# Side-chain swaps in a minibinder against Snapin

The target is the SNARE-associated protein Snapin.

Target sequence: MAAGSGGPAARELFAEGLLQFLRPAVRQLDGHVHAVRESQVELREHIDSLATELCRINEDQKVALDLDPYVKKLLNARRRVVLVNNILQNAQERLRRLNHSVAKETMRRRAMLEAAGGYPQGLPSK

Starting minibinder: NRRLRRIARLNRQQIRLLRQLLTVAQQIAAAGGGDRRLIREFQRLFRQFMRVHLQWPQAPIAVLGPEVKPELMKGSEDFIDV

Here is the predicted structure of the unmutated complex.
């Protein structure tokens, strides 16, 4: 005989457990993406500062080193940083939608369990 | 998540190198533009920056799923010129 876990209540408890496991993982991943995005903004700002200073020096002074190739490489690096930051922003938006859906489904299933006569009386949990 | 921590580490390395590069560039200008020791230091630091920067794009591709990758891979060729 199967464990008798094929009933609707068992599926909902399993689904709720899975959703509650996923919520912290999604939140942790979202926090890491956010931290990386902020470091990308900081990196872009430093690239901009160096590129601006190199352009200023190149215009104002005769330097024994041709600075133009370095400025070109910095501008290319800047473009790559912005591109990746946009990708991260899209991923973060996807994670926020997933987190909202998980939270909403968790609340819906909890309400269903309470309505079905689970433990609405606030019994002491372990 | 390992890849996100690597990206953060690479970003910190790049920021440190960019700060050093800005300082050296300002020193080159203050010295009149002909100080070859400062110029060599700038070139060395810039090569280090590009080496770190080029490691960066490959790490996020697997974490973020199916994104456009060709623009991220272009930077590897620029490393040779510096």
């Amino acid at each position: 005989m199967a464990a008798g876990s094929g009933g609707p209540a068992a599926r909902e408890l399993f689904a709720e457990g899975l959703l509650q496991f996923l919520r912290p993982a999604v939140r942790q991943l979202d926090g890491h993406v956010h931290a990386v995005r902020e470091s990308q903004v900081e990196l872009r700002e430093h690239i901009d500062s160096l590129a601006t200073e190199l352009c200023r020096i190149n215009e104002d002074q005769k330097v024994a080193l041709d600075l133009d190739p370095y400025v070109k490489k910095l501008l290319n690096a800047r473009r790559r940083v912005v591109l990746v930051n946009n990708i991260l922003q899209n991923a973060q938006e996807r994670l926020r939608r997933l987190n909202h859906s998980v939270a909403k489904e968790t609340m819906r299933r909890r309400a269903m369990l309470e309505a079905a006569g689970g433990y609405p009386q606030g019994l002491p949990s372990k | 998540n390992r890849r996100l921590r690597r990206i953060a580490r690479l970003n910190r390395q790049q920021i440190r190198l960019l700060r050093q590069l800005l300082t050296v560039a300002q020193q080159i200008a203050a010295a009149g533009g002909g100080d070859r020791r400062l110029i060599r230091e700038f070139q060395r630091l810039f090569r280090q920056f590009m080496r770190v920067h080029l490691q960066w794009p490959q790490a996020p591709i697997a974490v973020l799923g199916p994104e456009v990758k060709p623009e991220l891979m272009k930077g590897s060729e620029d490393f040779i010129d510096v």

All structures and binding verdicts here are predictions drawn from a modeled interface, not measurements.

## The binder's first helix and an outlying position

Step 1 makes the binder swap p.Gln26Arg, and predicted binding is essentially unchanged. Gln26, on the first helix, rests against target Glu53. Arginine keeps that contact and adds a salt bridge, perhaps worth little because both charges must give up some contact with water. The starting sequence remains the working design.

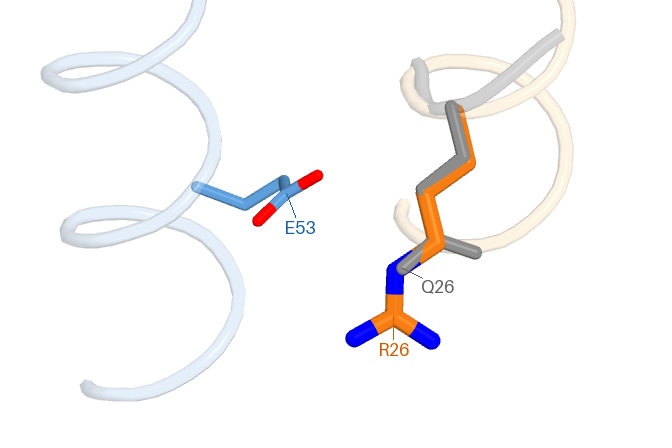
The p.Gln26Arg swap beside target Glu53, with the old side chain gray, the new one orange and the target residue blue. In every panel, a dashed line is a polar contact in that particular model; the text follows the consensus of the predictions, so the two can differ.

Step 2 combines p.Ala8Leu, p.Gln26Arg and p.Gln58Glu, and predicted binding is improved. On the first helix, Ala8 has no lasting partner, whereas the longer leucine reaches target Ala35 and Val36. Binder Arg26 again pairs with target Glu53, and position 58, on the second helix, holds no contact in either form. The added nonpolar packing is a plausible cause, but the leucine is not tested alone. All three swaps enter the working design.

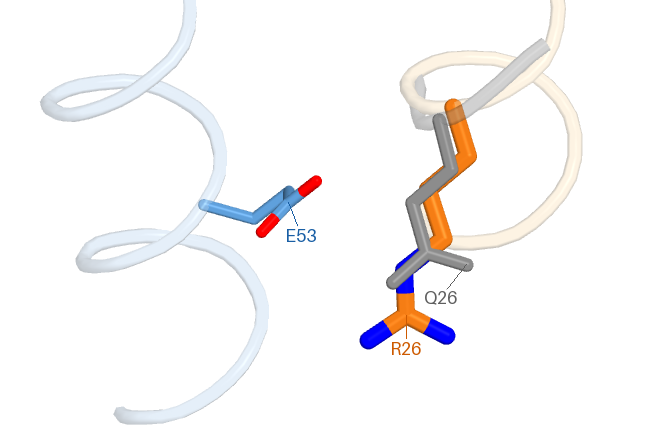
The p.Gln26Arg swap of step 2, with target Glu53.

Step 3 tries p.Leu18Lys, which is far inferior by the score. Leu18, midway along the first helix, lies against target His46 and Ile47. With lysine, the model cannot place the binder reliably. The likely difficulty is burying a charge where a hydrocarbon side chain fits. Leucine stays.

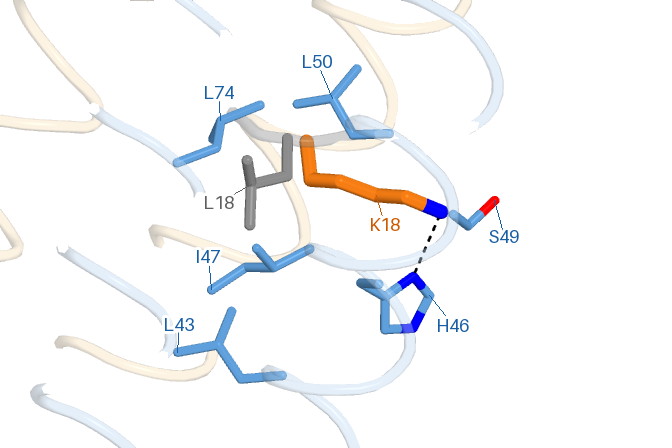
The p.Leu18Lys swap among target Leu43, His46, Ile47, Ser49, Leu50 and Leu74.

In step 4, p.Arg5Gln leaves predicted binding about the same. Neither side chain engages Snapin consistently from this spot early in the first helix, so the charge seems dispensable. The swap is not kept.

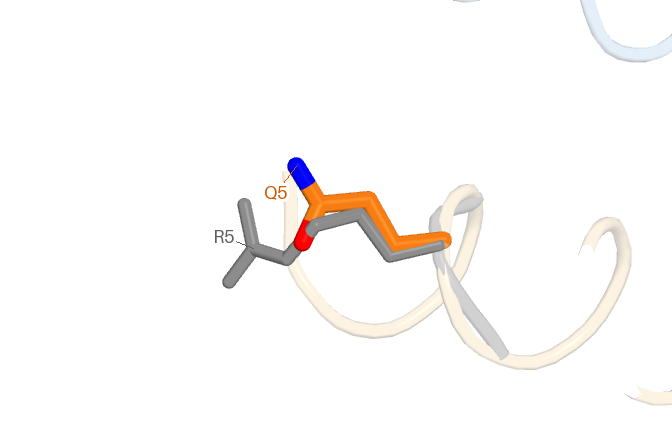
The p.Arg5Gln swap, with no target residue near enough to draw.

## The second helix and its neighbors

Step 5 introduces p.Phe46Tyr, and the design is less likely to bind, by the model. Phe46, on the second helix, nestles against target Tyr70, Lys73 and Leu74. Tyrosine keeps the first two partners but loses Leu74, suggesting that its hydroxyl is a poor match for this nonpolar spot. Phenylalanine is retained.

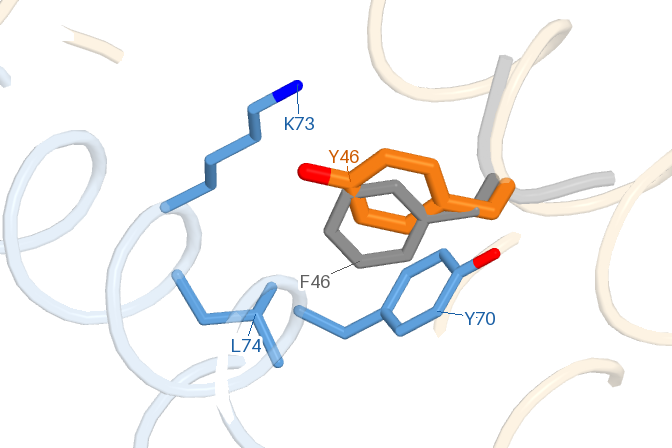
The p.Phe46Tyr swap with target Tyr70, Lys73 and Leu74.

Step 6, p.Leu54Met, is about level with the working design by the score. Either side chain only grazes target Arg80 from the second helix, which fits a peripheral role. Binder Asn1 picks up packing against target His32, to no evident benefit. Leucine stays.

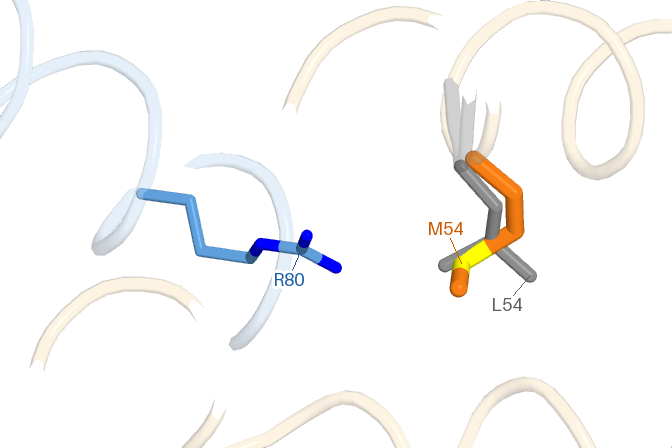
The p.Leu54Met swap near target Arg80.

Step 7 brings together p.Leu21Phe, p.Ile39Val and p.Lys69Phe, and predicted binding is sharply reduced. Beforehand, first-helix Leu21 meets target Leu50, second-helix Ile39 meets target Ala64 and Leu65, and third-helix Lys69 has no stable partner. The variant yields no trustworthy complex from which to read new contacts. A ring at position 21 may crowd the interface, but no single swap can be blamed, and all are dropped.

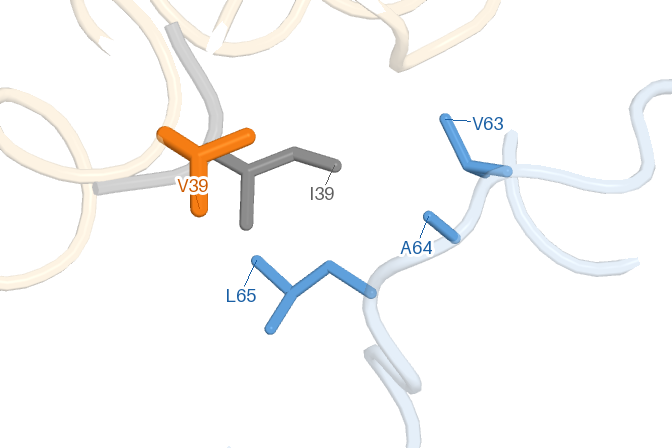
The p.Ile39Val swap beside target Val63, Ala64 and Leu65.

With p.Phe46His, step 8 is inferior by the score. Histidine still touches target Tyr70 and Lys73 but lets go of Leu74, and binder Val68 parts from target Ile87. A larger ring and a smaller one, both more polar than phenylalanine, now lose the same leucine contact. This points to a preference for a fully nonpolar ring, and binder Phe46 remains.

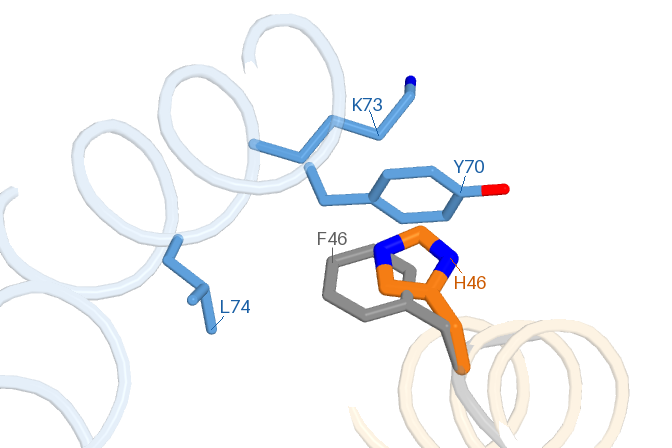
The p.Phe46His swap with target Tyr70, Lys73 and Leu74.

Step 9 tests p.Leu21Tyr, and the model rates binding far less likely. Leucine sits against target Leu50, while the tyrosine variant has no dependable placement. Both variants with an aromatic residue here fare very poorly, so the space may be too tight for a rigid ring. The working design keeps Leu21.

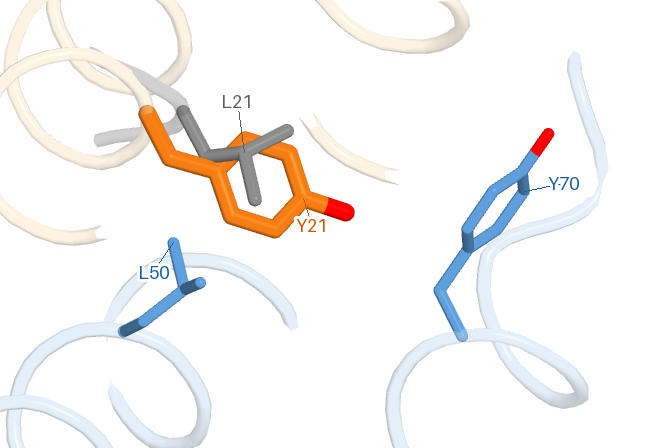
The p.Leu21Tyr swap with target Leu50 and Tyr70.

Step 10 applies p.Ile39Val, p.Phe49Arg and p.Glu58Asp, all on the second helix, and predicted binding is reduced. The shorter valine holds target Leu65 but no longer reaches Ala64. Arginine touches target Leu74 as phenylalanine does, but brings a charge to a nonpolar partner. Binder position 58 remains unengaged. Either of the first two swaps could account for the decline, and none of the three is kept.

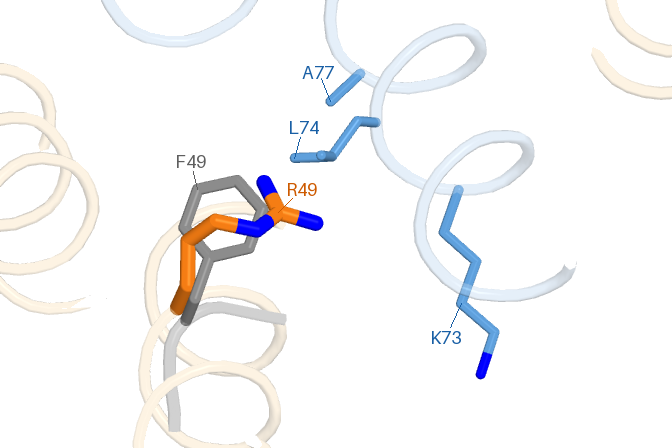
The p.Phe49Arg swap with target Lys73, Leu74 and Ala77.

Step 11 joins p.Ala25Met, p.Gln43Trp and p.His53Val, a set that is far inferior by the score. In the working design, first-helix Ala25 brushes target Leu50, Leu54 and Ile57. On the second helix, Gln43 leans on target Leu65, and His53 on target Ala77 and Arg80. The variant's arrangement is too uncertain to interpret. Crowding by methionine or tryptophan is possible, as is lost packing with valine. The set is discarded.

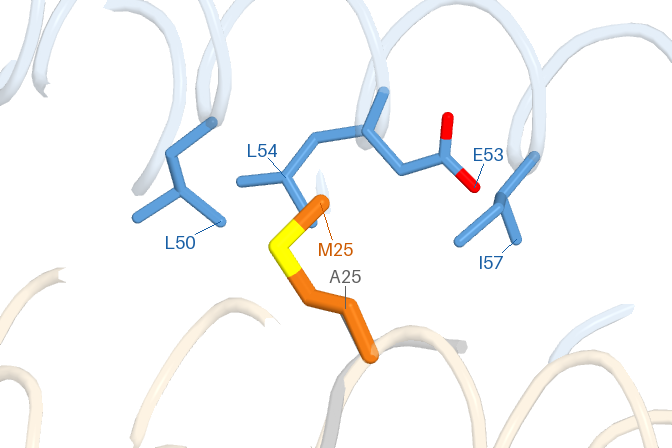
The p.Ala25Met swap overlaid on the earlier design's pose, with target Leu50, Glu53, Leu54 and Ile57.

In step 12, p.His53Glu reduces predicted binding. Glutamate stays against target Ala77 and trades packing on target Arg80 for a salt bridge. Binder Gln14 gains a hydrogen bond to that arginine but leaves target Leu43, binder Met50 meets target Lys73, and binder Trp56 loses target Gln40 and Val81. The new contacts apparently do not repay the lost packing, so histidine stays.

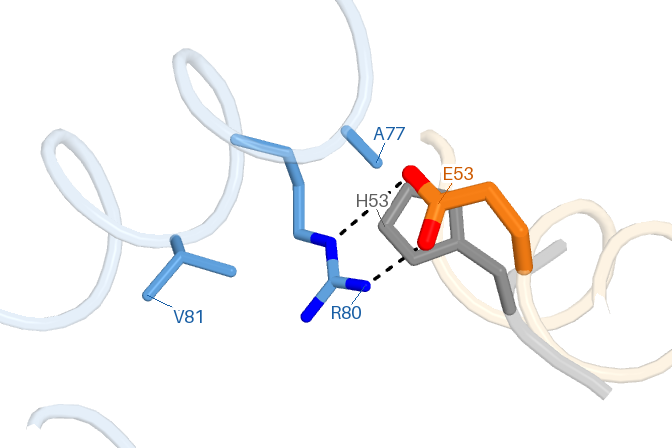
The p.His53Glu swap with target Ala77, Arg80 and Val81.

## The tail loop and the flanks of the helices

Step 13 makes p.Ser76Met, and binding is less likely, by the model. Neither residue has a persistent target contact from the tail loop. Elsewhere, binder His53 gains a hydrogen bond to target Arg80, and binder Val68 loses target Ile87. These shifts give no clear explanation. Serine is retained.

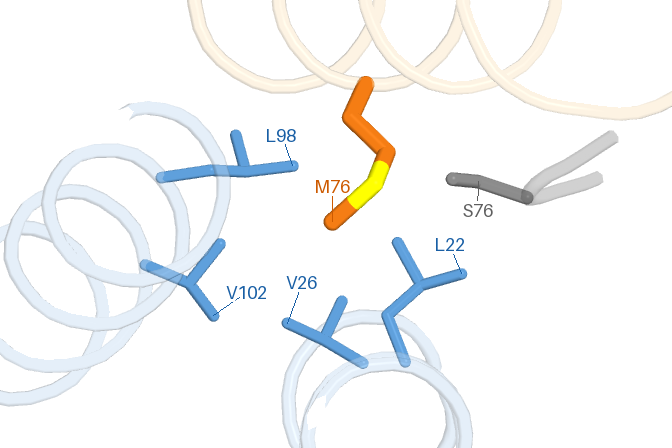
The p.Ser76Met swap, with the old binder overlaid on the new pose and target Leu22, Val26, Leu98 and Val102 drawn.

Step 14, p.Met50Tyr, is inferior by the score. Met50, on the second helix, has no regular partner, while tyrosine lies against target Lys73. The added contact does not explain the decline, though the ring may fit less easily than a flexible chain. Methionine stays.

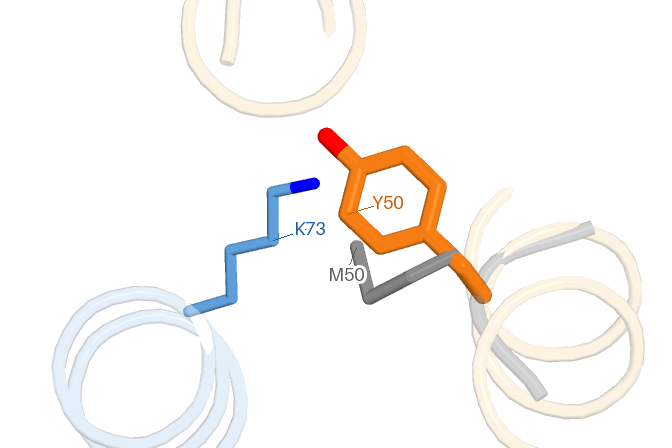
The p.Met50Tyr swap beside target Lys73.

Step 15 tries p.Pro60Ala, and predicted binding is improved. Pro60 touches target Val84 in the starting complex, but by this stage neither it nor alanine maintains a target contact. Binder Asn11 gains a hydrogen bond to target Gln40. Alanine supplies the backbone NH that proline lacks, so it may make the second helix more regular. The swap joins the working design.

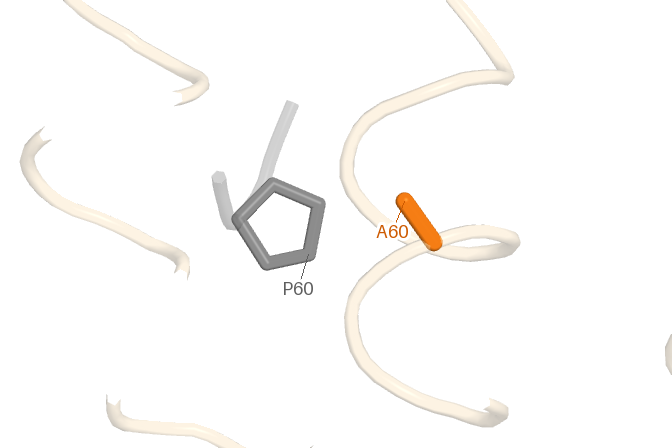
The p.Pro60Ala swap, with the old binder overlaid on the new pose and no target residue in drawing range.

With p.Gln14Val in step 16, predicted binding is reduced. Both residues meet target Leu43 from the first helix. However, binder Ile7 loses target Val36 and binder Asn11 loses its bond to target Gln40, while binder Leu64 gains target Val84. Valine branches close to the backbone and suits helices less well, which may unsettle this stretch. Glutamine is kept.

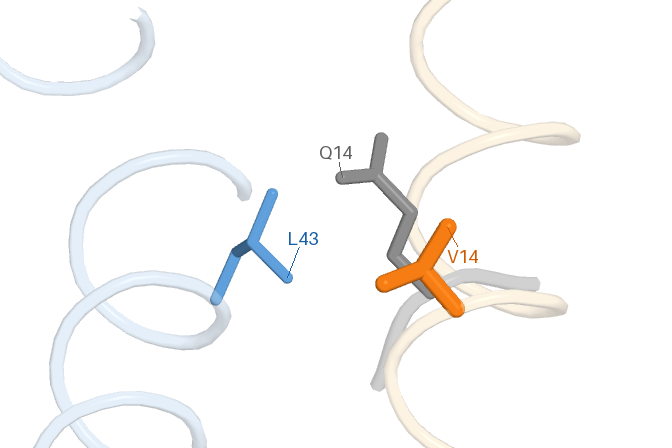
The p.Gln14Val swap beside target Leu43.

Step 17 introduces p.Ile80Lys, which is superior by the score. Neither side chain settles against Snapin from the tail loop. Elsewhere, binder Asn11 and Leu64 gain packing on target Leu43 and Val84, respectively, and binder His53 hydrogen-bonds to target Arg80. Binder Asn11 and Trp56 both lose target Gln40, and binder Arg26 loses its salt bridge to target Glu53. Lysine may suit a water-facing position better, but these mixed changes establish no cause. The swap is carried forward.

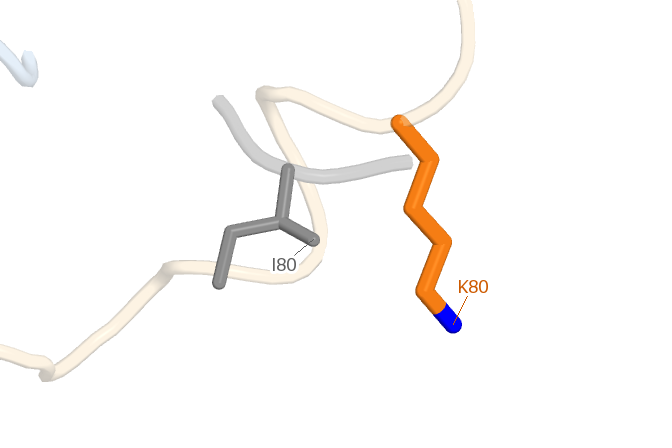
The p.Ile80Lys swap, with the old binder overlaid on the new pose and no target residue near enough to show.

## The whole interface

The best design comes from step 17 and carries p.Ala8Leu, p.Gln26Arg, p.Gln58Glu, p.Pro60Ala and p.Ile80Lys. Its predicted binding is greatly improved over the start, and its interface is modeled with confidence.

Final minibinder: NRRLRRILRLNRQQIRLLRQLLTVARQIAAAGGGDRRLIREFQRLFRQFMRVHLQWPEAAIAVLGPEVKPELMKGSEDFKDV

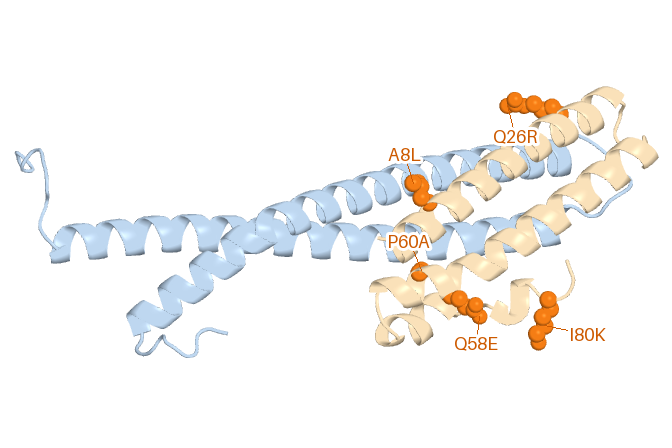
The final complex, with Snapin pale blue, the binder pale orange and side chains that differ from the start as orange spheres.

The predictions favor a long, closely fitted nonpolar face against Snapin's helices. Binder Leu4, Ile7 and Leu8 gather around target Val36, while binder Ile15, Leu18, Leu21 and Leu22 follow target Leu43 through Leu50. Binder Ile39 covers the target loop at Ala64 and Leu65. Binder Phe42, Phe46 and Phe49 cover the patch around target Tyr70 and Leu74, and binder Trp56 and Leu64 continue toward target Val84 and Leu88.

Polar contacts border this face in the model: binder Asn11 bonds to target Ser39, binder Arg19 to target Glu42 and His46, and binder His53 to target Arg80. In the final complex the tail also engages, with binder Ser76 bonding to target Arg80 and binder Asp78 pairing with target Lys72. Many of these positions are never varied, so their roles rest on the structure alone.

Among the binder positions tested, the predictions favor leucine at 18 and 21, phenylalanine at 46, histidine at 53, and keeping Gln14, Met50 and Ser76. They also favor helix-friendly alanine at 60, lysine at 80 and, less certainly, leucine at 8. They disfavor a positive charge at 18, a bulky ring at 21, polar rings at 46, and a salt bridge gained at the expense of existing packing.